# Nanobody mutations against a bacterial ArsR family transcriptional regulator

Target, an ArsR family regulator: MDAAEAIAEKADIAADFMSGLANVHRLRILCELAQGERSVTAIIEATGIAQTSVSQHLAKLKKEGIVDFRREHRTLHYFIADPAVVDIMAILYTKFCKA

Starting nanobody (VHH): QVQLVESGGGLVQPGGSLRLSCAASGSTTPPYYAGWYRQAPGKQRELVAHITENGWTGYADSVKGRFTISRDNAKNTVYLQMNSLKPEDTAVYYCNERRVLDYDDEYGRPSIESSWGQGTQVTVSS

Modelled complex:
């Protein structure tokens, strides 16, 4: 089975994965995390997105395995937990964010 | 089971240089993330520099231009070159590596393993 046939057989799963990324606020959050792990407060400050919205998006991303956190005392430091997402964010950065 | 061993720490004068090494053993799977963290007495552990499998790097503002993270895949080793060291850089430095163990069949979600080294002391003192 070649790569094109394998992807076609998983298209519904791949589409669901891509739809999890296809949101302006979630992409902005992921852009921050691609530059290093961040607390919720740091994400709010960098993105300007309301705290409840950041928390809801992080919860969704965590449920989908895209992000996770490590606990340091009372602070959660979020990071990208899916290497495919790391690669996607690097591509998006190169395509849209470099001068 | 992956084991990480840091080396290269020591005592150095301000303005000096050190190169830290984090050697991995016990796995043939390359990490998708490697990071150097540091913890000074009484402070929380902070991320200093990271490198991903695709070579993307990031640095804390306090070390930009002075520290360089790099990787030698043939030796399974990640390096932190620290130049222009300051007393504020005094800390125990830890390496962290993240690897995918498996992907679930239903959603393709990764199961990751996060491994830490035991740490190496860096002291910058005049």
């Amino acid at each position: 089975m070649d790569a094109a046939e394998a992807i076609a057989e998983k298209a519904d799963i791949a589409a669901d994965f891509m739809s999890g990324l296809a949101n302006v606020h979630r992409l902005r959050i992921l852009c921050e995390l691609a530059q290093g792990e961040r607390s919720v407060t740091a994400i709010i400050e960098a993105t300007g997105i309301a705290q409840t919205s950041v928390s809801q998006h992080l919860a969704k991303l965590k449920k989908e395995g895209i992000v996770d956190f490590r606990r340091e005392h009372r602070t959660l430091h979020y990071f990208i937990a899916d290497p495919a997402v790391v690669d996607i964010m690097a591509i998006l950065y190169t395509k849209f964010c470099k001068a | 089971q992956v084991q990480l061993v840091e080396s290269g720490g020591g005592l150095v004068q301000p303005g000096g240089s050190l190169r830290l090494s984090c050697a991995a053993s016990g796995s043939t799977t390359p990490p998708y993330y490697a990071g150097w963290y540091r913890q000074a007495p009484g402070k929380q552990r902070e991320l200093v520099a990271h490198i991903t499998e695709n070579g993307w790097t990031g640095y804390a503002d306090s070390v930009k231009g002075r520290f360089t993270i790099s990787r030698d895949n043939a030796k399974n080793t990640v390096y932190l070159q620290m130049n222009s060291l300051k007393p504020e850089d005094t800390a125990v430095y830890y390496c962290n590596e993240r690897r995918v163990l498996d992907y679930d069949d239903e959603y393709g979600r990764p199961s990751i393993e996060s491994s830490w080294g035991q740490g190496t002391q860096v002291t910058v003192s005049s």

The site combined target helices around Ala34 and from Pro83 to Tyr93, a loop carrying Gly36 and Glu37, and strands carrying Arg70 and Phe79. The nanobody's binding loops, CDR1 to CDR3, met this surface along with part of its framework. Numbering is sequential along each chain, and residues belong to the nanobody unless assigned to the target.

All structures and binding effects here were computed, and would need experiments to confirm them. Each variant was compared with its parent, the best design up to that point.

## Variant 1: Glu106 to Tyr, Ile112 to Val

In CDR3, Glu106, which grazed target Ile13, became Tyr, and Ile112, which rested on target Ala81, became Val. Predicted affinity rose, and this variant became the parent.

Tyr106 lay against target Ile13, its backbone hydrogen-bonding to target Lys10, while Val112 kept the contact isoleucine had made. Elsewhere, Tyr33 gained a hydrogen bond to the target's Gln35 backbone, and Tyr37 lost one to target Glu37. Neither mutation could be credited alone.

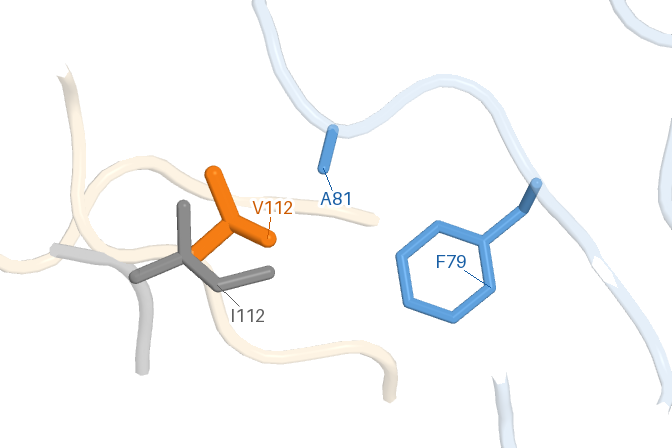
Ile112 to Val beside target Phe79 and Ala81, with the old side chain gray, the new one orange and target residues blue. Throughout, dashed lines are the polar contacts of just the one model drawn; a bond that most other predictions lack is treated as absent in the text.

## Variant 2: Thr52 to Tyr, Leu101 to Thr

Tyr replaced CDR2's Thr52, which sat against target Val86, and Thr replaced CDR3's Leu101, which had no lasting contact. Predicted affinity was higher, and both mutations were carried forward.

Tyr52 packed against target Ala34 and Val86 and hydrogen-bonded to the backbone of target Leu33 and Ala34. His50 also gained a bond to that alanine's backbone. With Thr101 off the interface, the likelier cause was the tyrosine, whose ring could cover nonpolar surface while delivering a hydroxyl to the target's main chain.

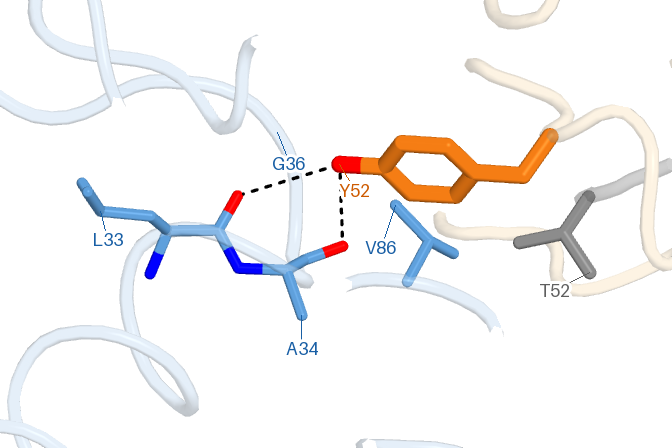
Thr52 to Tyr with target Leu33, Ala34, Gly36 and Val86.

## Variant 3: Asp102 to Glu, Ser111 to Lys

Asp102 and Ser111, CDR3 residues without a consistent target partner, became Glu and Lys. Predicted affinity was essentially unchanged, so the parent stayed. Neither new side chain engaged the target, which probably explained the tolerance.

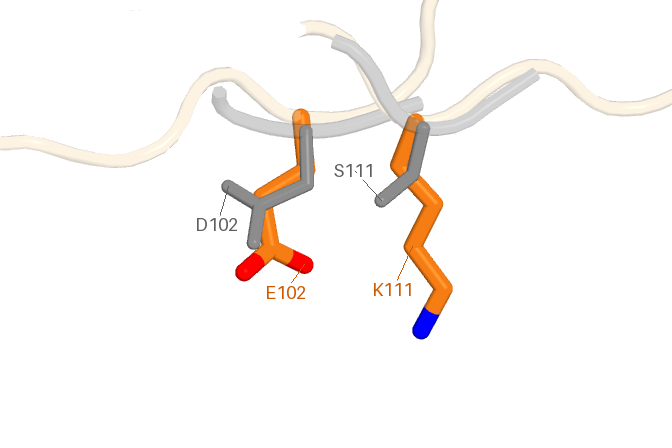
Asp102 to Glu and Ser111 to Lys, with no target residue near enough to draw.

## Variant 4: Tyr52 to Leu, Trp56 to Tyr

Tyr52, bonded to the target backbone at Leu33 and Ala34, became Leu. Trp56, which covered target Ala34, Met89, Ala90 and Tyr93, became Tyr. Predicted affinity fell sharply, and the pair was dropped.

Leu52 touched only target Val86. Tyr56 hydrogen-bonded to target Thr94 but retained just Ala90 of the old patch. The new polar contact apparently could not offset the lost backbone bonds and nonpolar coverage.

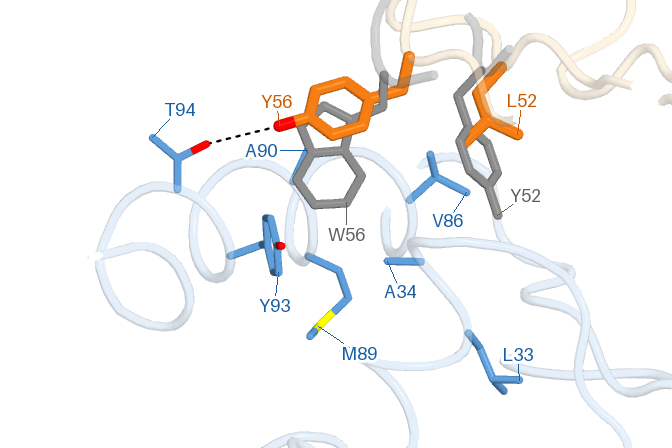
Tyr52 to Leu and Trp56 to Tyr among target Leu33, Ala34, Val86, Met89, Ala90, Tyr93 and Thr94.

## Variant 5: Tyr32 to Ser, Tyr103 to Asp

In the parent, CDR1's Tyr32 hydrogen-bonded to the target's Ile80 backbone and lay across its Ala81 and Pro83, while Tyr103 brushed the same proline. With Ser and Asp in their places, predicted affinity was lower, and the parent was kept.

Ser32 reached only target Pro83, and Asp103 had no regular partner. Serine was probably too short to span the surface the ring had covered.

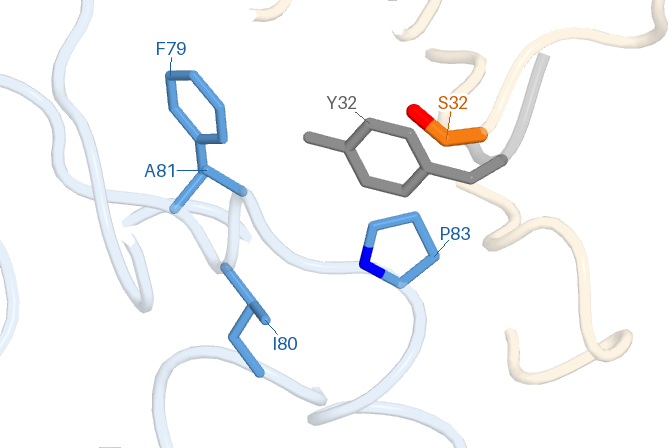
Tyr32 to Ser with target Phe79, Ile80, Ala81 and Pro83.

## Variant 6: Tyr106 to Glu, Val112 to Thr

Tyr106, by now only skimming target Ile13, returned to Glu, and Val112, against target Ala81, became Thr. Predicted affinity held about level, and the parent remained.

Both new residues made faint contact with the same partners. This suggested that Tyr106 mattered little in this parent, despite having arrived in a favorable pair.

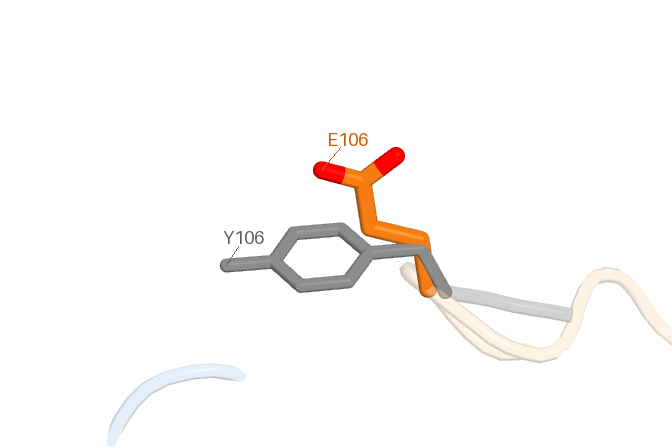
Tyr106 to Glu, with no target residue within drawing range.

## Variant 7: Tyr32 to Phe, Arg109 to Ala

Changing Tyr32 to Phe removed the hydroxyl from a residue bonded to the target's Ile80 backbone. Arg109, which leaned on target Glu64, was cut to Ala. Predicted affinity fell, and neither mutation was kept.

Phe32 still covered target Ala81 and Pro83 but lacked the hydrogen bond, and Ala109 scarcely reached target Glu64. Either loss could have been responsible.

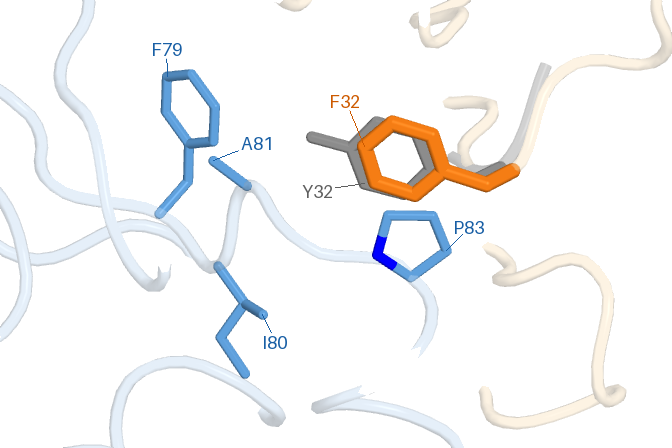
Tyr32 to Phe beside target Phe79, Ile80, Ala81 and Pro83.

## Variant 8: Tyr103 to Gly, Tyr106 to His

Tyr103 and Tyr106, in light contact with target Pro83 and Ile13 respectively, became Gly and His. Predicted affinity was far lower, and the variant was set aside.

Neither replacement held a target contact, and Tyr52 lost its bonds to the target backbone. The small local losses did not explain so large a fall. Glycine may have loosened CDR3 and disturbed the wider fit.

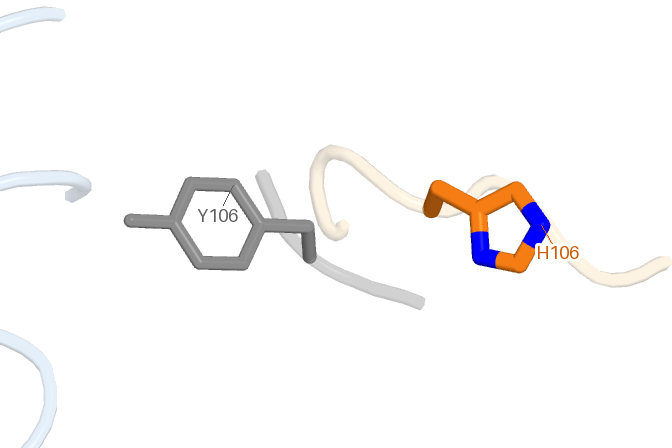
Tyr106 to His, with no target residue close enough to show.

## Variant 9: Tyr52 to Asp, Tyr106 to Arg

Asp replaced Tyr52, which engaged target Leu33, Ala34 and Val86, and Arg replaced Tyr106 at the edge of target Ile13. Predicted affinity fell steeply, leaving the parent in place.

The complex could not be modelled reliably, so new contacts were unknown. Burying a charge in the largely nonpolar site of Tyr52 was one plausible penalty.

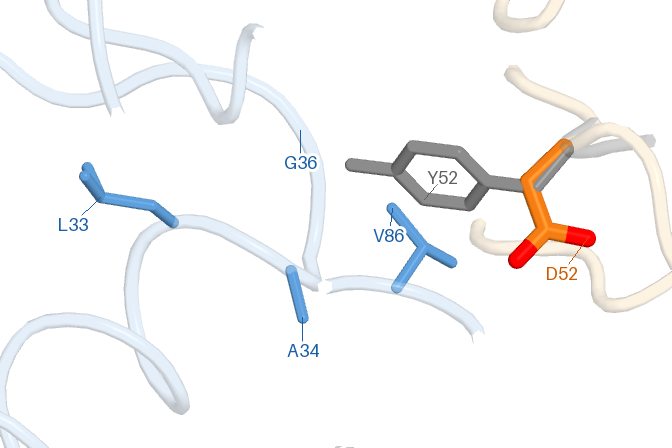
Tyr52 to Asp, laid onto the parent's pose, with target Leu33, Ala34, Gly36 and Val86.

## Variant 10: Thr29 to Ile, Glu53 to Ser

Thr29 in CDR1 became Ile, and Glu53 in CDR2 became Ser. Neither had maintained contact with the target. Predicted affinity rose, making this the new parent.

Ile29 and Ser53 also stayed clear of the target, so contacts did not explain the gain. A change in loop shape, or less negative charge facing a site with several acidic residues, might have contributed.

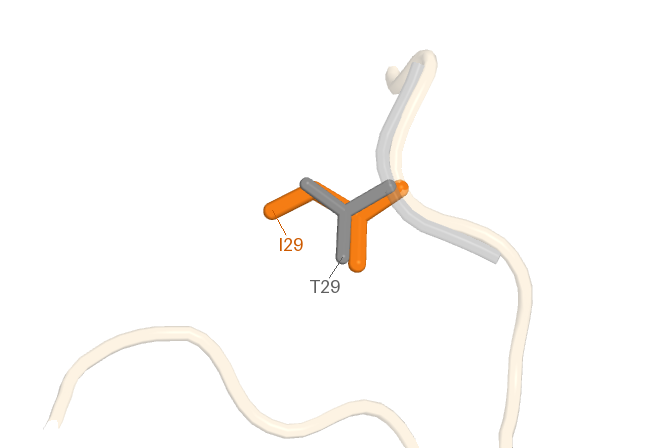
Thr29 to Ile, with no target residue near enough to appear.

## Variant 11: Trp56 to Val, Arg109 to Thr

Trp56, spread over target Ala34, Met89, Ala90 and Tyr93, became Val, and Arg109, against target Glu64, became Thr. The variant had lower predicted affinity and was not retained.

Val56 lost the whole patch, Thr109 merely grazed target Gly65, and Tyr52 lost its bonds to the target backbone. As in variant 4, a smaller residue seemed unable to replace tryptophan's broad ring, though position 109 may have shared the cost.

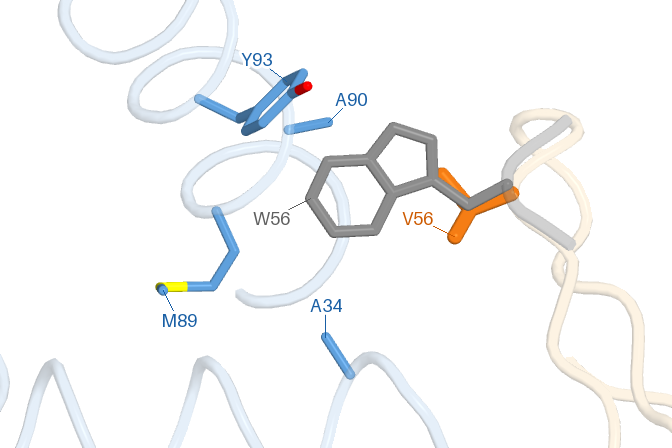
Trp56 to Val with target Ala34, Met89, Ala90 and Tyr93.

## Variant 12: Tyr33 to Trp, Tyr106 to Phe

Tyr33 rested on target Gly36, and in this parent Tyr106 packed against target Ile13. Exchanging them for Trp and Phe left predicted affinity about the same, and the parent stood.

Trp33 skimmed target Gly36, and Phe106 lightly met target Lys10 and Ile13. These contacts loosened without evident cost, suggesting that they were secondary.

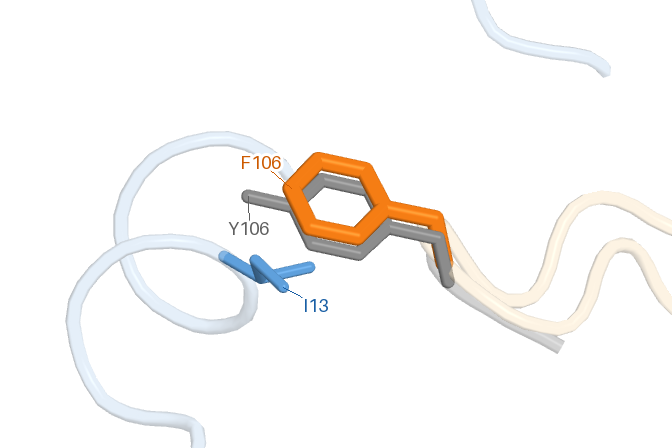
Tyr106 to Phe beside target Ile13.

## Variant 13: Tyr52 to Thr, Tyr106 to Glu

Tyr52, bonded to the target's Leu33 and Ala34 backbone, and Tyr106, against target Ile13, reverted to Thr and Glu. Predicted affinity was much lower, so both tyrosines stayed.

Thr52 kept only target Val86, Glu106 hardly reached target Ile13, and His50 lost its bond to target Ala34. Since Glu106 had been tolerated in variant 6, position 52 was the likelier source of the fall.

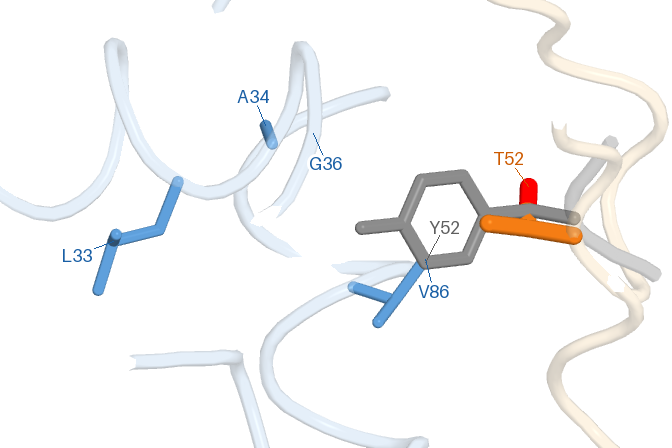
Tyr52 to Thr with target Leu33, Ala34, Gly36 and Val86.

## Variant 14: Arg98 to Val, Pro110 to Glu

Arg98 in CDR3 formed a salt bridge with target Glu37, hydrogen-bonded to the target's Gly36 backbone and lay against its Phe79. Pro110 sat on target Asp82. When they became Val and Glu, predicted affinity fell a long way, and the pair was discarded.

No dependable binding arrangement emerged. Valine could not supply arginine's charge or reach, and Glu110 may have been repelled by target Asp82.

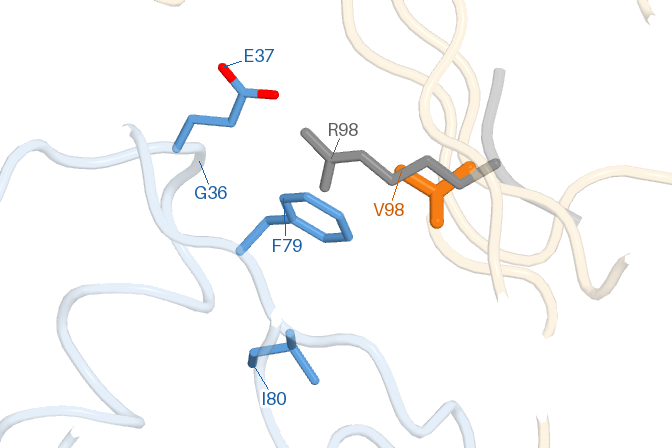
Arg98 to Val with target Gly36, Glu37, Phe79 and Ile80.

## Variant 15: Asn54 to His, Pro110 to Asp

His replaced Asn54, which brushed target Val86, Asp87 and Ala90, and Asp replaced Pro110 against target Asp82. Predicted affinity came out far lower, and the parent was unchanged.

His54 settled against target Asp87 and Ala90, but Asp110 left the interface, and Tyr32 and Tyr52 lost bonds to target Ile80 and Ala34 respectively. Charge repulsion at position 110, or the loss of proline's rigidity, would fit both this result and variant 14, although His54 could not be excluded.

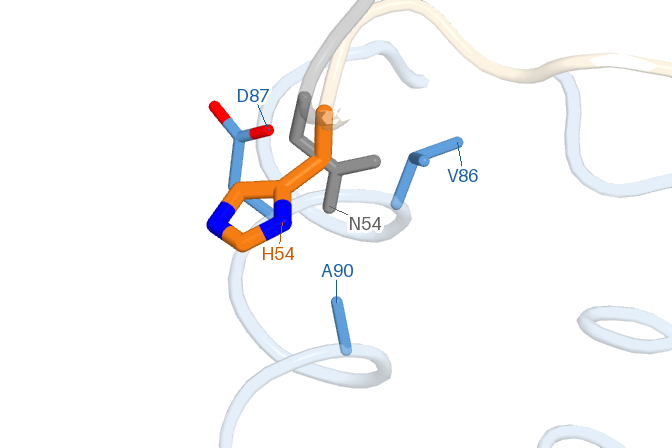
Asn54 to His beside target Val86, Asp87 and Ala90.

## Variant 16: Tyr52 to Lys, Arg98 to Phe

Tyr52, which joined target Leu33, Ala34 and Val86, became Lys. Arg98, the salt-bridge partner of target Glu37, became Phe. A large fall in predicted affinity ruled the variant out.

Its placement on the target was too uncertain to assign contacts. Flexible, charged lysine was probably a poor substitute for the ring, and phenylalanine could not form a salt bridge.

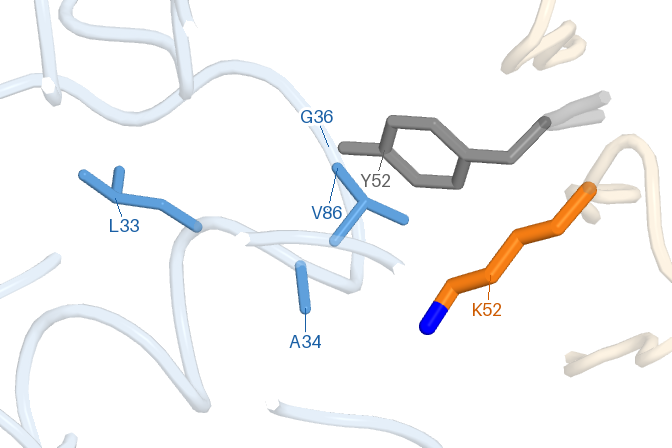
Tyr52 to Lys with target Leu33, Ala34, Gly36 and Val86.

## Variant 17: Tyr32 to Phe, Arg98 to Met

Tyr32, bonded to the target's Ile80 backbone, became Phe, and Arg98, bonded to target Gly36 and Glu37, became Met. Predicted affinity was lower, and the parent was retained.

Phe32 still met target Pro83 and Met98 met target Phe79, but their polar bonds were gone. Nonpolar packing seemed to supply only part of what these positions had contributed.

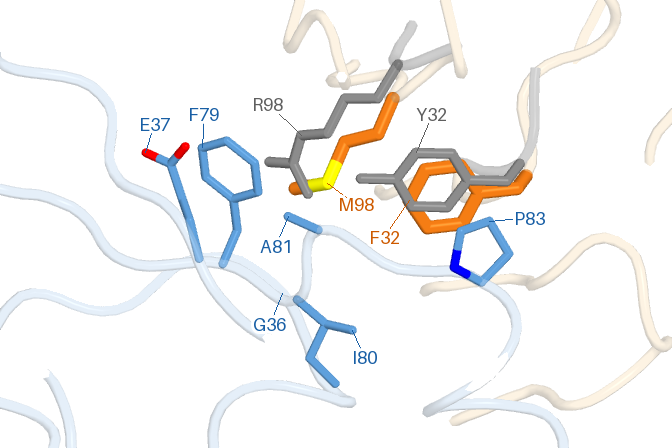
Tyr32 to Phe and Arg98 to Met with target Gly36, Glu37, Phe79, Ile80, Ala81 and Pro83.

## Variant 18: Tyr52 to Phe, Arg98 to Leu

Phe replaced Tyr52, which bonded to the target's Leu33 and Ala34 backbone, and Leu replaced Arg98 at target Gly36, Glu37 and Phe79. Predicted affinity fell, and neither was adopted.

Phe52 stayed against target Ala34 and Val86, and Leu98 against target Phe79, both without polar bonds. The fall was smaller than with other replacements of Tyr52, hinting that the ring itself had value, though the accompanying mutations differed.

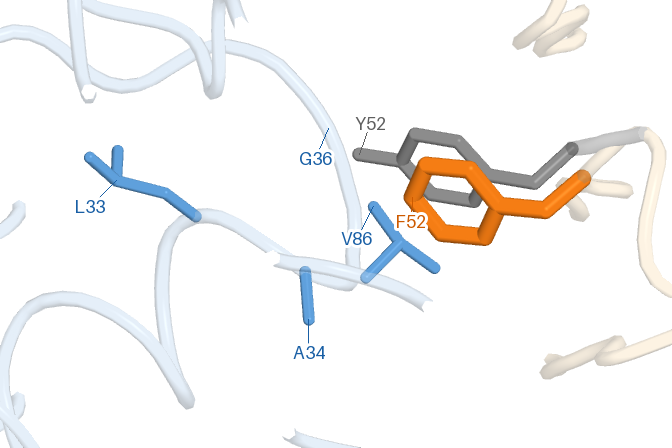
Tyr52 to Phe beside target Leu33, Ala34, Gly36 and Val86.

## Variant 19: Tyr32 to Asp, Asn54 to Arg

Tyr32, spanning target Ile80, Ala81 and Pro83, became Asp, and Asn54, at the fringe of target Asp87, became Arg. Predicted affinity was lower, so the parent stayed.

Arg54 formed a salt bridge with target Asp87, but Asp32 kept only target Pro83. The nanobody shifted, and Tyr52 lost its bond to target Leu33. The added charge pair apparently did not compensate for the missing ring and altered fit.

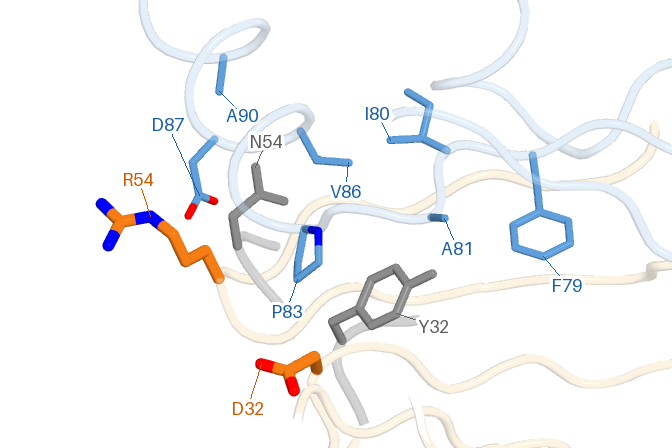
Tyr32 to Asp and Asn54 to Arg with target Phe79, Ile80, Ala81, Pro83, Val86, Asp87 and Ala90.

## The final design

Variant 10 was the best overall, with far higher predicted affinity than the start and a confidently modelled interface. It carried Thr29 to Ile, Thr52 to Tyr, Glu53 to Ser, Leu101 to Thr, Glu106 to Tyr and Ile112 to Val.

Final sequence: QVQLVESGGGLVQPGGSLRLSCAASGSTIPPYYAGWYRQAPGKQRELVAHIYSNGWTGYADSVKGRFTISRDNAKNTVYLQMNSLKPEDTAVYYCNERRVTDYDDYYGRPSVESSWGQGTQVTVSS

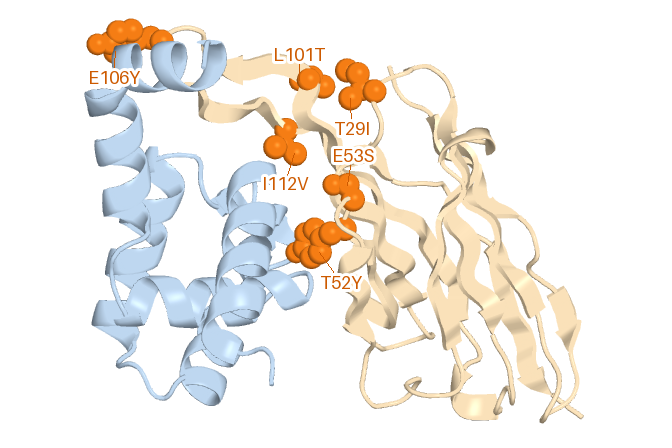
The whole final complex, with the target pale blue, the nanobody pale orange and side chains that differ from the start as orange spheres.

## What this target wants from a binder

The predictions favored side chains that combined packing with polar bonds: Tyr52 at target Leu33, Ala34 and Val86, Tyr32 at target Ile80, Ala81 and Pro83, and Arg98 at target Gly36, Glu37 and Phe79. Each reached the target backbone, and the arginine added a salt bridge. They also favored the large aromatic Trp56 over target Ala34, Met89, Ala90 and Tyr93, and Pro110 beside target Asp82. Because mutations came in pairs, these preferences were inferred across variants.

Positions 33, 102, 106, 111 and 112 tolerated some substitutions, whereas every variant that replaced Tyr103 or Arg109 had lower predicted affinity. The predictions argued against shrinking the aromatics at 32, 52 and 56, removing the hydroxyl or placing a charge at 32 or 52, making 98 nonpolar, and putting an acidic residue at 110.